The starting design is a helical minibinder of 66 residues, set against a D-alanyl-D-alanine dipeptidase from Tissierellia. All structures and binding effects described here are computational predictions, with no experimental measurements behind them.

Target sequence: MKALDYGLVDLSELDPDFVIELRYASKNNFTGQRIYEFDKCYIYEKTAQLLIKAKEVFKKDGFGVKIWDTYRPHRAQAKLWQVYPDDNFVARAPDLDNYKPRVSHMNGMSVDLTLLDKSGQELFMPTGFDEFTENAHPLKSRAPKEALDNAHYLRRVMLEIGFTPSNTEWWHFNDGIHKPVAYSDLLLK

Starting binder sequence: MKGISLEELKNLFRKKFENEPSEETLRNLLEMIEYGVPIEELALYLRIYMESVSVEDLVKAFEAVE

Predicted structure:
């Protein structure tokens, strides 16, 4: 399979218990435009296994998991800049000759997620997805205590499982265990 | 470790590991330190930025400062 050839898997095929809502596969994002030409949640297979372990901890604690973003091909990053050319919101797509794959959605080893309560509703969190304000910073946020407690719980479980959290985006986590295998851009060809 | 300067933190990594994370990573680490993040979490955070160094060795290095 093409995703398997690049080490990417469709998360929903691997574990249908995740709620997939890819914000860049629809207009429901800060740009107001669909960025992705695909609607599958692609993720590096070993990172998917880590994420499933985290999901099982959350499930035991009574929470579901909603996925907002995972693999982001290089051309999608370039399109984000093209659509929204503002350094405060969008990083420029890296030069492929100078690409450093360790902490980028482009290696398929990052995940943007939130938690769901037992009714399937998103937990109260410090901000919405891609709300680039100081309240999105889990250690600087002035959000109400309940939202901060929920974001810190998410952060703690993800860190213990093997992810490295972001200090600027409470929803963003990078695989902290596995080395990047290869840059993959399923949609360049 | 509260109150450690950026330069003191750089020197810790240089002395202990003959290596240091990027300045951006160090500034993120300072933020976590000032917030009061436990040493074990600081070490876990660094595992993708200091891949040649074990989490255990990072913990030991931080404990030696306290």
């Amino acid at each position: 399979m093409k995703a398997l050839d690049y080490g990417l898997v469709d998360l929903s095929e691997l574990d249908p218990d995740f709620v997939i809502e890819l914000r860049y596969a629809s207009k429901n994002n800060f740009t107001g435009q669909r960025i992705y030409e695909f609607d599958k949640c692609y993720i590096y297979e070993k990172t998917a296994q880590l994420l499933i372990k985290a999901k099982e901890v959350f499930k035991k604690d009574g929470f579901g998991v909603k996925i907002w973003d995972t693999y982001r091909p290089h051309r999608a990053q370039a399109k984000l800049w093209q659509v929204y050319p503002d350094d405060n919101f969008v990083a420029r797509a890296p030069d492929l000759d100078n690409y450093k794959p360790r902490v980028s959605h482009m290696n398929g080893m990052s995940v943007d997620l939130t938690l769901l309560d037992k009714s399937g509703q998103e937990l109260f969190m410090p901000t919405g997805f891609d709300e680039f304000t100081e309240n999105a910073h889990p250690l600087k946020s002035r959000a109400p205590k309940e939202a901060l407690d929920n974001a810190h719980y998410l952060r703690r479980v993800m860190l213990e499982i093997g992810f490295t959290p972001s200090n600027t985006e409470w929803w963003h986590f990078n695989d902290g265990i596995h080395k990047p295998v290869a840059y993959s851009d399923l949609l360049l060809k | 470790m509260k109150g450690i300067s950026l330069e003191e933190l750089k020197n810790l990594f240089r002395k202990k590991f003959e290596n240091e994370p990027s300045e951006e990573t160090l500034r993120n680490l300072l933020e976590m330190i000032e917030y009061g993040v436990p040493i074990e979490e600081l070490a876990l955070y660094l595992r993708i930025y200091m891949e040649s160094v074990s989490v255990e060795d990072l913990v030991k290095a931080f404990e030696a400062v306290e």

The binder meets the target mainly through its second and third helices. Residues numbered above 100 are always the target's. On helix 2, E31, M32 and Y35 gather around the target's loop residue L139. E31 also forms a salt bridge with K140, Y35 touches H152, and N28 makes a backbone hydrogen bond with N167.

On helix 3, E41 and L44 lie against the target's helical residue L159, and Y45 covers T164 and P165 on the adjoining strand. R47 hydrogen-bonds to the backbone of L159 and F163, while I48 rests on R102, T164 and G176. In the loop beyond, E51 pairs with R102. Each variant is compared with the parent sequence, the best design up to that point.

## Variant 1: E31D + L44M + R47H

E31D + L44M + R47H is expected to reduce affinity. The variant has no reliable pose, so only the parent's contacts can guide an interpretation. Aspartate shortens the reach toward the target's K140, methionine puts a more flexible chain against L159, and histidine may fall short of the backbone that R47 binds. Any of these could contribute.

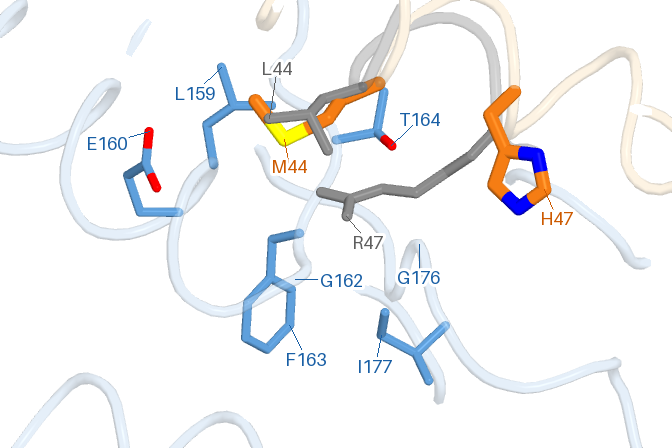
R47H and L44M, laid onto the parent's pose near the target's L159, F163 and G176, with old side chains gray, new ones orange and target residues blue. Only one of the repeated predictions is pictured each time, with dashes for its possible hydrogen bonds; the discussion ignores those that don't recur across predictions.

## Variant 2: E31D + L44M

With R47 left in place, E31D + L44M is a much poorer predicted binder, again without a dependable pose. The pair is therefore damaging even with the arginine intact. Both replacements look conservative, but keeping a charge or a hydrophobic character does not guarantee the same fit against the target's L139, K140 and L159. Their effects cannot be separated.

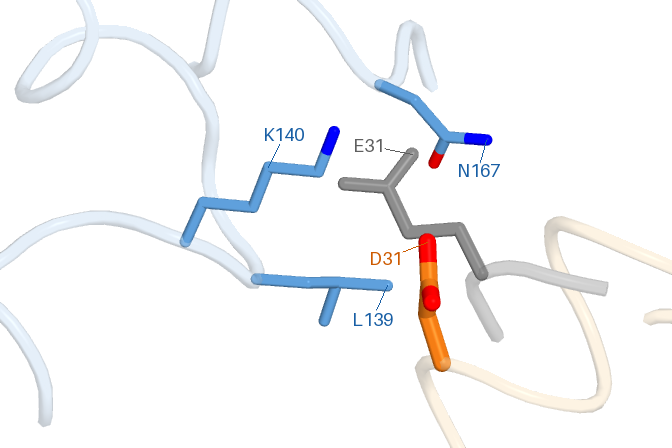
E31D beside the target's L139, K140 and N167.

## Variant 3: Y35I + E51Q

Y35I + E51Q is expected to reduce affinity sharply, and the binder cannot be placed with confidence. Isoleucine lacks the broad ring that Y35 lays against the target's L139 and H152. Glutamine keeps the size of E51 but gives up the charge that pairs with R102. Either loss is a plausible cause.

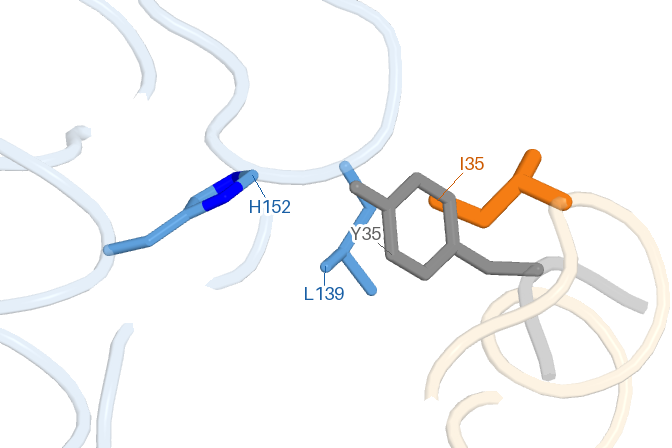
Y35I with the target's L139 and H152.

## Variant 4: R47Q

On its own, R47Q makes a far poorer predicted binder. In the parent, this helix 3 arginine lies along the target's G162 and G176 and hydrogen-bonds to the backbone of L159 and F163. Its long chain and guanidinium group are well suited to reaching exposed carbonyls. No trustworthy pose emerges for the shorter, neutral glutamine, which probably cannot reproduce that arrangement.

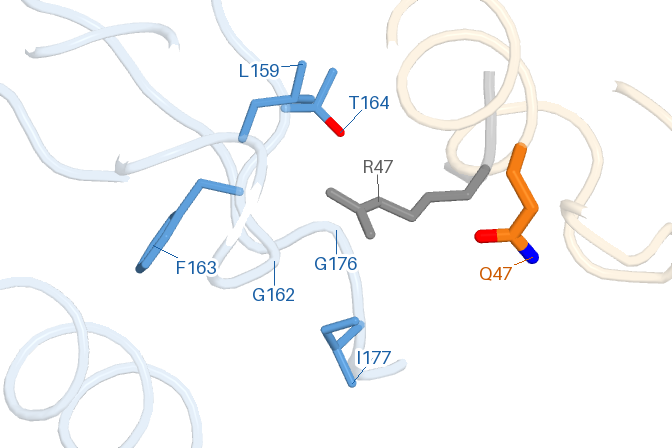
R47Q, laid onto the parent's pose among the target's L159, G162, F163 and G176.

## Variant 5: Y45R + R47S + Y49F

A large reduction in affinity is expected from Y45R + R47S + Y49F, whose position on the target is uncertain. The replacements exchange the ring over the target's T164 and P165 for a charged chain, cut back the arginine, and remove the hydroxyl from Y49, which only grazes T164. Given R47Q, the serine is a reasonable suspect, though it is not tested alone.

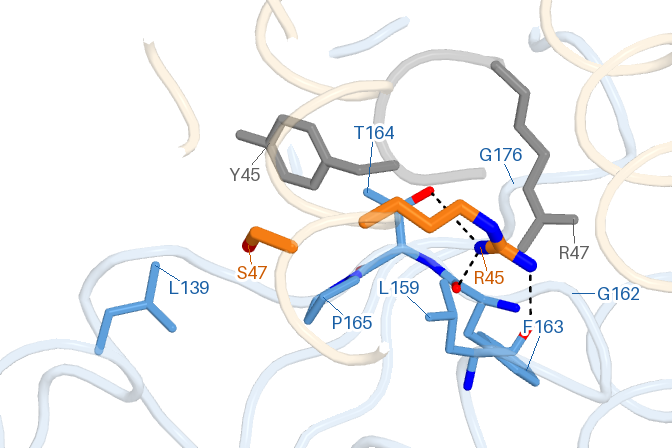
Y45R and R47S near the target's L159, F163, T164 and P165.

## Variant 6: N28R

N28R is a poorer predicted binder than the parent sequence. N28, on helix 2, has a backbone hydrogen bond with the target's loop residue N167, and the arginine variant gives no convincing pose. The larger, charged side chain may be hard to accommodate there, but the contacts do not establish why.

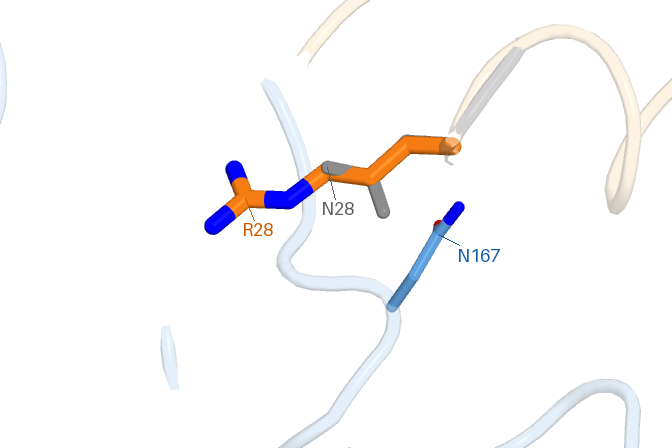
N28R, laid onto the parent's pose beside the target's N167.

## Variant 7: E41F

E41F is expected to reduce affinity substantially. Since E41 lies against the target's L159, a hydrophobic ring might seem a natural fit, yet the model finds no secure placement for this variant. Phenylalanine may be too bulky for this spot on helix 3, or the acidic group may matter more than the parent's contacts reveal.

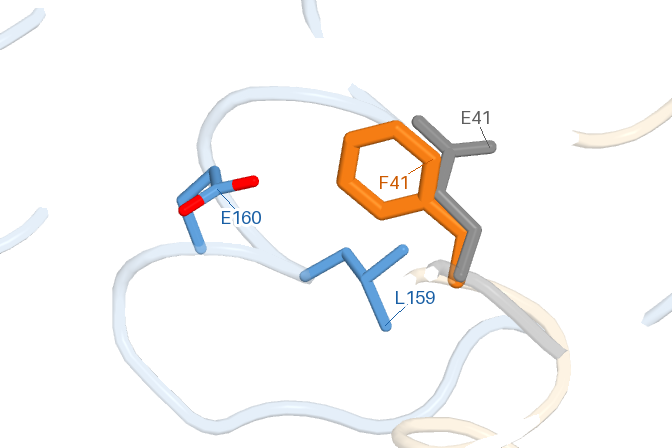
E41F, laid onto the parent's pose next to the target's L159 and E160.

## Variant 8: Y45L

Y45L gives a poorer predicted binder. Leucine still touches the target's T164 but no longer covers P165, and the binder shifts. E24 gains a salt bridge with R102, and Y35 picks up a hydrogen bond to H137 and contact with K140. Meanwhile, N28 loses its bond to N167, M32 leaves L139, and R47 leaves G162. Aromatic rings pack well against proline, so the tyrosine may help hold helix 3 in position.

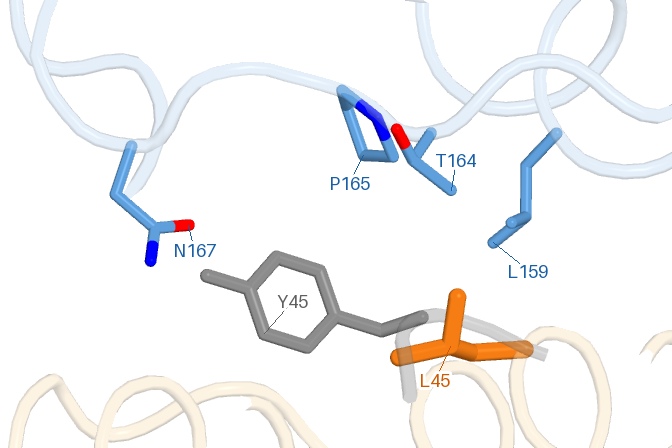
Y45L with the target's L159, T164, P165 and N167.

## Variant 9: I48L

I48L is expected to enhance affinity greatly. Where isoleucine touches the target's R102, T164 and G176, leucine settles on G162 and T164, and the binder shifts. E41 gains a salt bridge with R155 and a hydrogen bond to H152, while L44 moves from L159 to R156. The N28 bond to N167 and the M32 contact with L139 are lost.

Leucine branches farther from the backbone than isoleucine, which may let helix 3 seat better against the surface around the glycine. Leucine also favors helices more. This variant becomes the parent sequence.

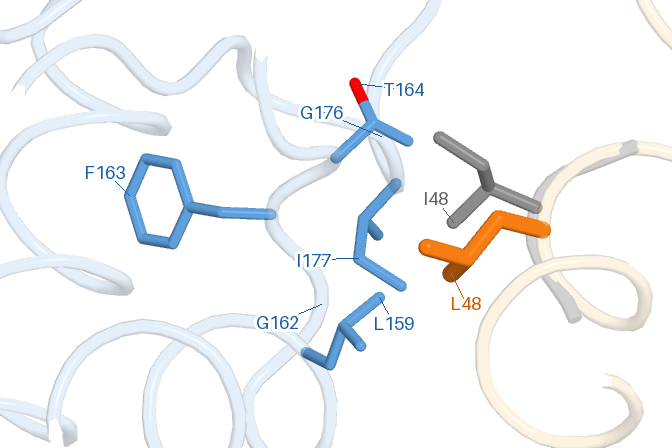
I48L, with the old binder laid onto the new pose near the target's G162, T164 and G176.

## Variant 10: K16H

K16H is expected to leave affinity essentially unchanged. Position 16 is on helix 1, and neither lysine nor histidine makes a lasting contact with the target, which fits the neutral result. The parent sequence keeps its lysine.

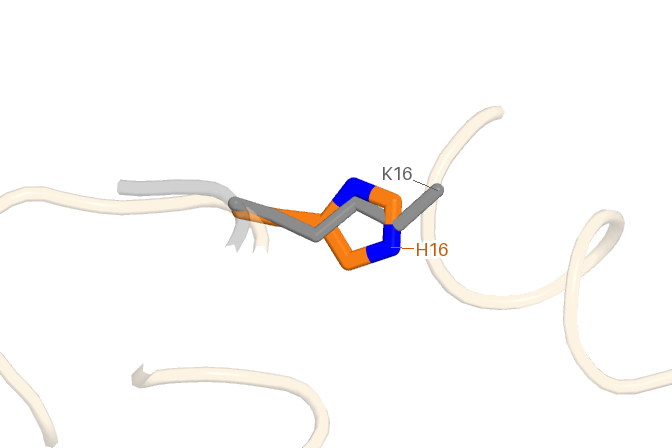
K16H, with no target residue close enough to be drawn.

## Variant 11: L29A + D57E + V65A

L29A + D57E + V65A is a better predicted binder. Position 29 on helix 2 and positions 57 and 65 on helix 4 have no persistent target contact before or after, and E41 actually loses its hydrogen bond to the target's H152. The contacts thus leave the gain unexplained. Alanine and glutamate favor helices more than valine and aspartate, so an effect on the binder's own fold is possible. All three replacements pass into the parent sequence, with none individually credited.

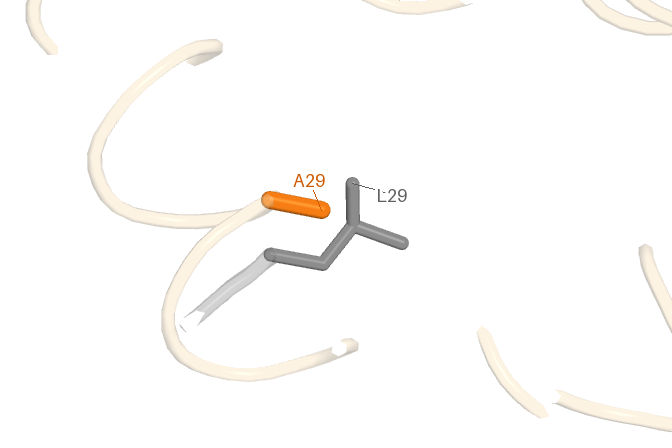
L29A, with no target residue near enough to appear.

## Variant 12: E41F + L48F

E41F + L48F is expected to reduce affinity severely and yields no credible pose. The ring at position 41 removes the charge that now pairs with the target's R155. The ring at position 48 may crowd G162 and T164, where leucine fits. E41F is already unfavorable alone in the starting design, so this variant says little about L48F itself.

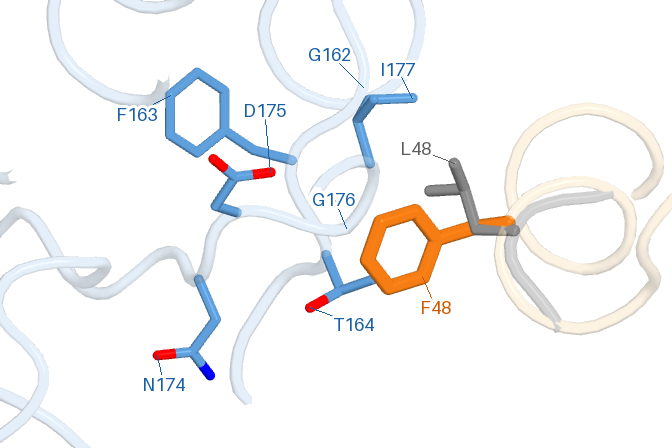
L48F, laid onto the parent's pose near the target's G162, T164 and G176.

## Variant 13: E40Y + E41T

E40Y + E41T is a poorer predicted binder, and it adopts a different pose. In the parent, E40 only brushes the target's R156, while E41 pairs with R155 and lies against L159. In the variant, Y40 rests on I177, and T41 touches G176 and hydrogen-bonds to its backbone. This end of helix 3 has traded the target's helix for a loop, and the new contacts apparently do not make up for the old.

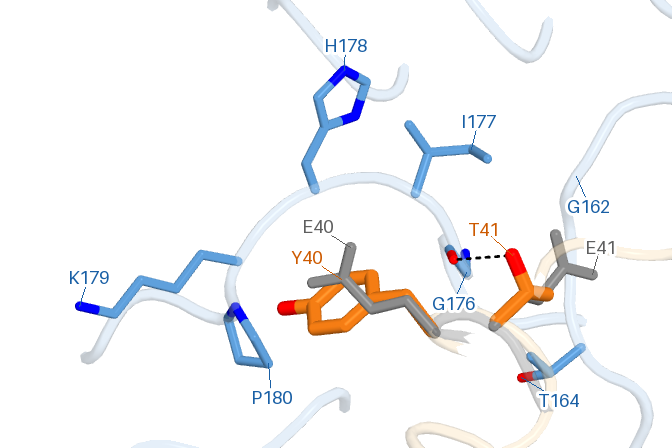
E41T and E40Y, with the old binder laid onto the new pose near the target's G176 and I177.

## Variant 14: E41N

By itself, E41N is expected to reduce affinity markedly, leaving the binder without a well-defined pose. Asparagine is polar but shorter and uncharged, so it cannot form the salt bridge with the target's R155 and offers less chain to lay against L159. With both phenylalanine and asparagine unfavorable, the position seems to need glutamate's combination of reach, slenderness and charge.

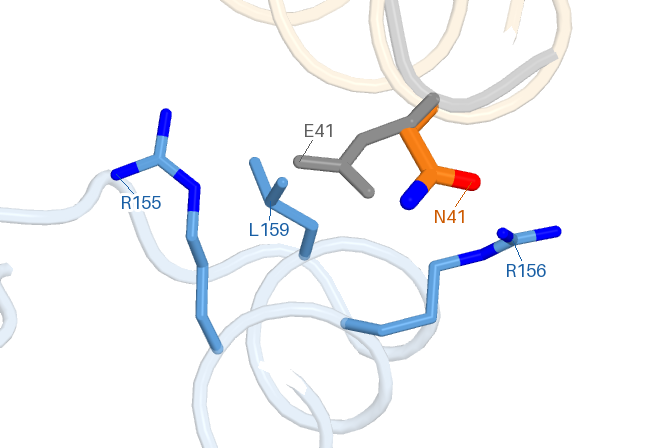
E41N, laid onto the parent's pose by the target's R155, R156 and L159.

## Variant 15: K16H + Y49H

K16H + Y49H is expected to enhance affinity. On helix 3, Y49 simply rests against the target's T164, whereas H49 hydrogen-bonds to it, and neighboring L48 gains contact with G176. The compact imidazole can donate or accept a hydrogen bond, which suits a threonine partner. H16 remains away from the target. Since K16H alone is neutral, Y49H is the likelier source of the gain, although that comparison involves an earlier parent. Both replacements are carried forward.

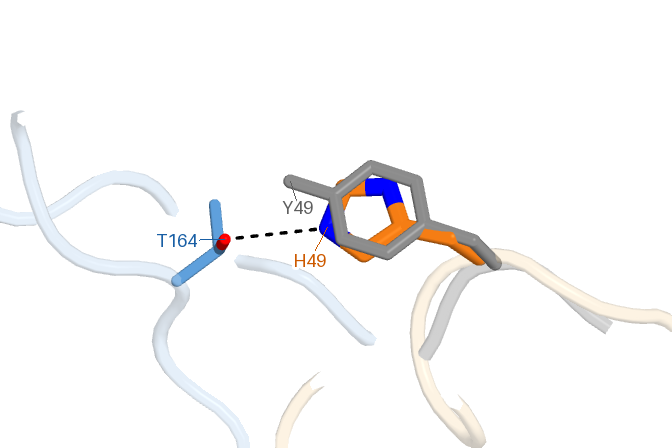
Y49H beside the target's T164.

## Variant 16: Y45H

Y45H is a much poorer predicted binder. The parent's tyrosine covers the target's L159 and P165, but histidine only skims L159 and T164, and the binder shifts. Y35 gains contact with N167 and E41 packs against R155. However, the parent's hydrogen bonds from N28 to N167 and from Y35 to H152 disappear, as does the E31 contact with L139. Like leucine, histidine fails to cover P165, suggesting that this nonpolar patch needs a large ring.

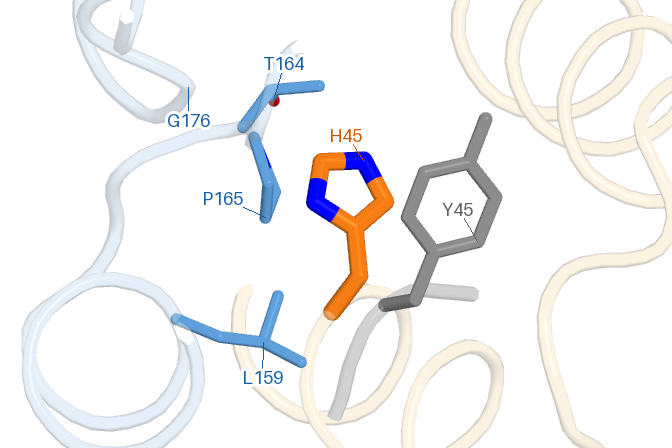
Y45H with the target's L159, T164, P165 and G176.

## Variant 17: Y35L + E41Y + R47K

For Y35L + E41Y + R47K, affinity is expected to fall steeply, and no reliable pose is found. Leucine cannot make the Y35 hydrogen bond to the target's H152, and tyrosine cannot make the E41 salt bridge with R155. Lysine keeps the charge of R47 but lacks the guanidinium group suited to bonding with the backbone of L159 and E160. The individual costs remain unknown.

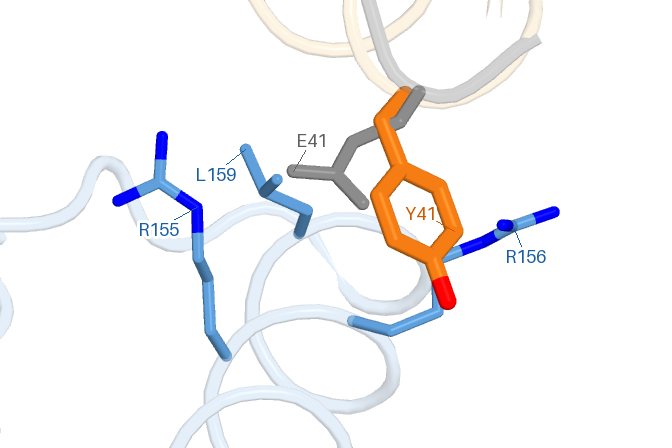
E41Y, laid onto the parent's pose near the target's R155, R156 and L159.

## The resulting design

The best design is variant 15, which carries K16H + L29A + I48L + Y49H + D57E + V65A. It is a far better predicted binder than the starting design, and its interface is modelled with confidence.

Final binder sequence: MKGISLEELKNLFRKHFENEPSEETLRNALEMIEYGVPIEELALYLRLHMESVSVEELVKAFEAAE

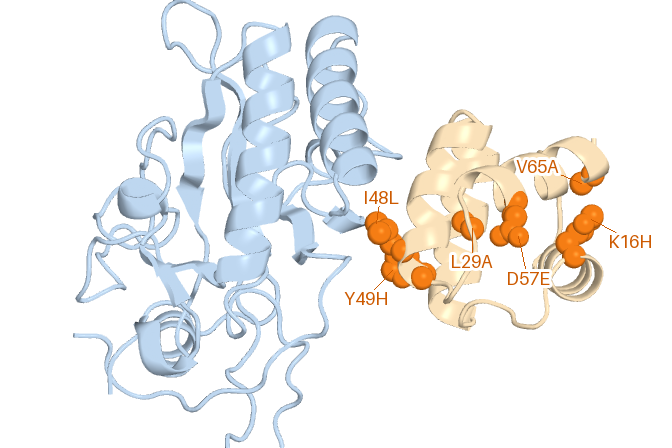
The whole final complex, with the target pale blue, the binder pale orange and the side chains that differ from the start shown as orange spheres.

The predictions favor a binder whose helix 3 follows the target from R155 to P165. They prefer glutamate at position 41 to pair with R155, tyrosine at 45 to cover L159 and P165, and arginine at 47 to bind the backbone of L159 and E160. Leucine at 48, fitted against G162, T164 and G176, is the clearest single improvement. Histidine at 49 appears useful as a hydrogen-bonding partner for T164.

On helix 2, they favor asparagine over arginine at position 28, beside the target's N167. E31 against L139, Y35 against L139 and H152, and helix 3's L44 against R156 and E160 also look worth keeping, although these are only ever replaced in combinations.

The predictions argue against a bulky ring or a short neutral side chain at 41, a smaller side chain at 45, and shortening the arginine at 47. What they favor throughout is a close match of shape and reach, which a chemically similar side chain does not guarantee.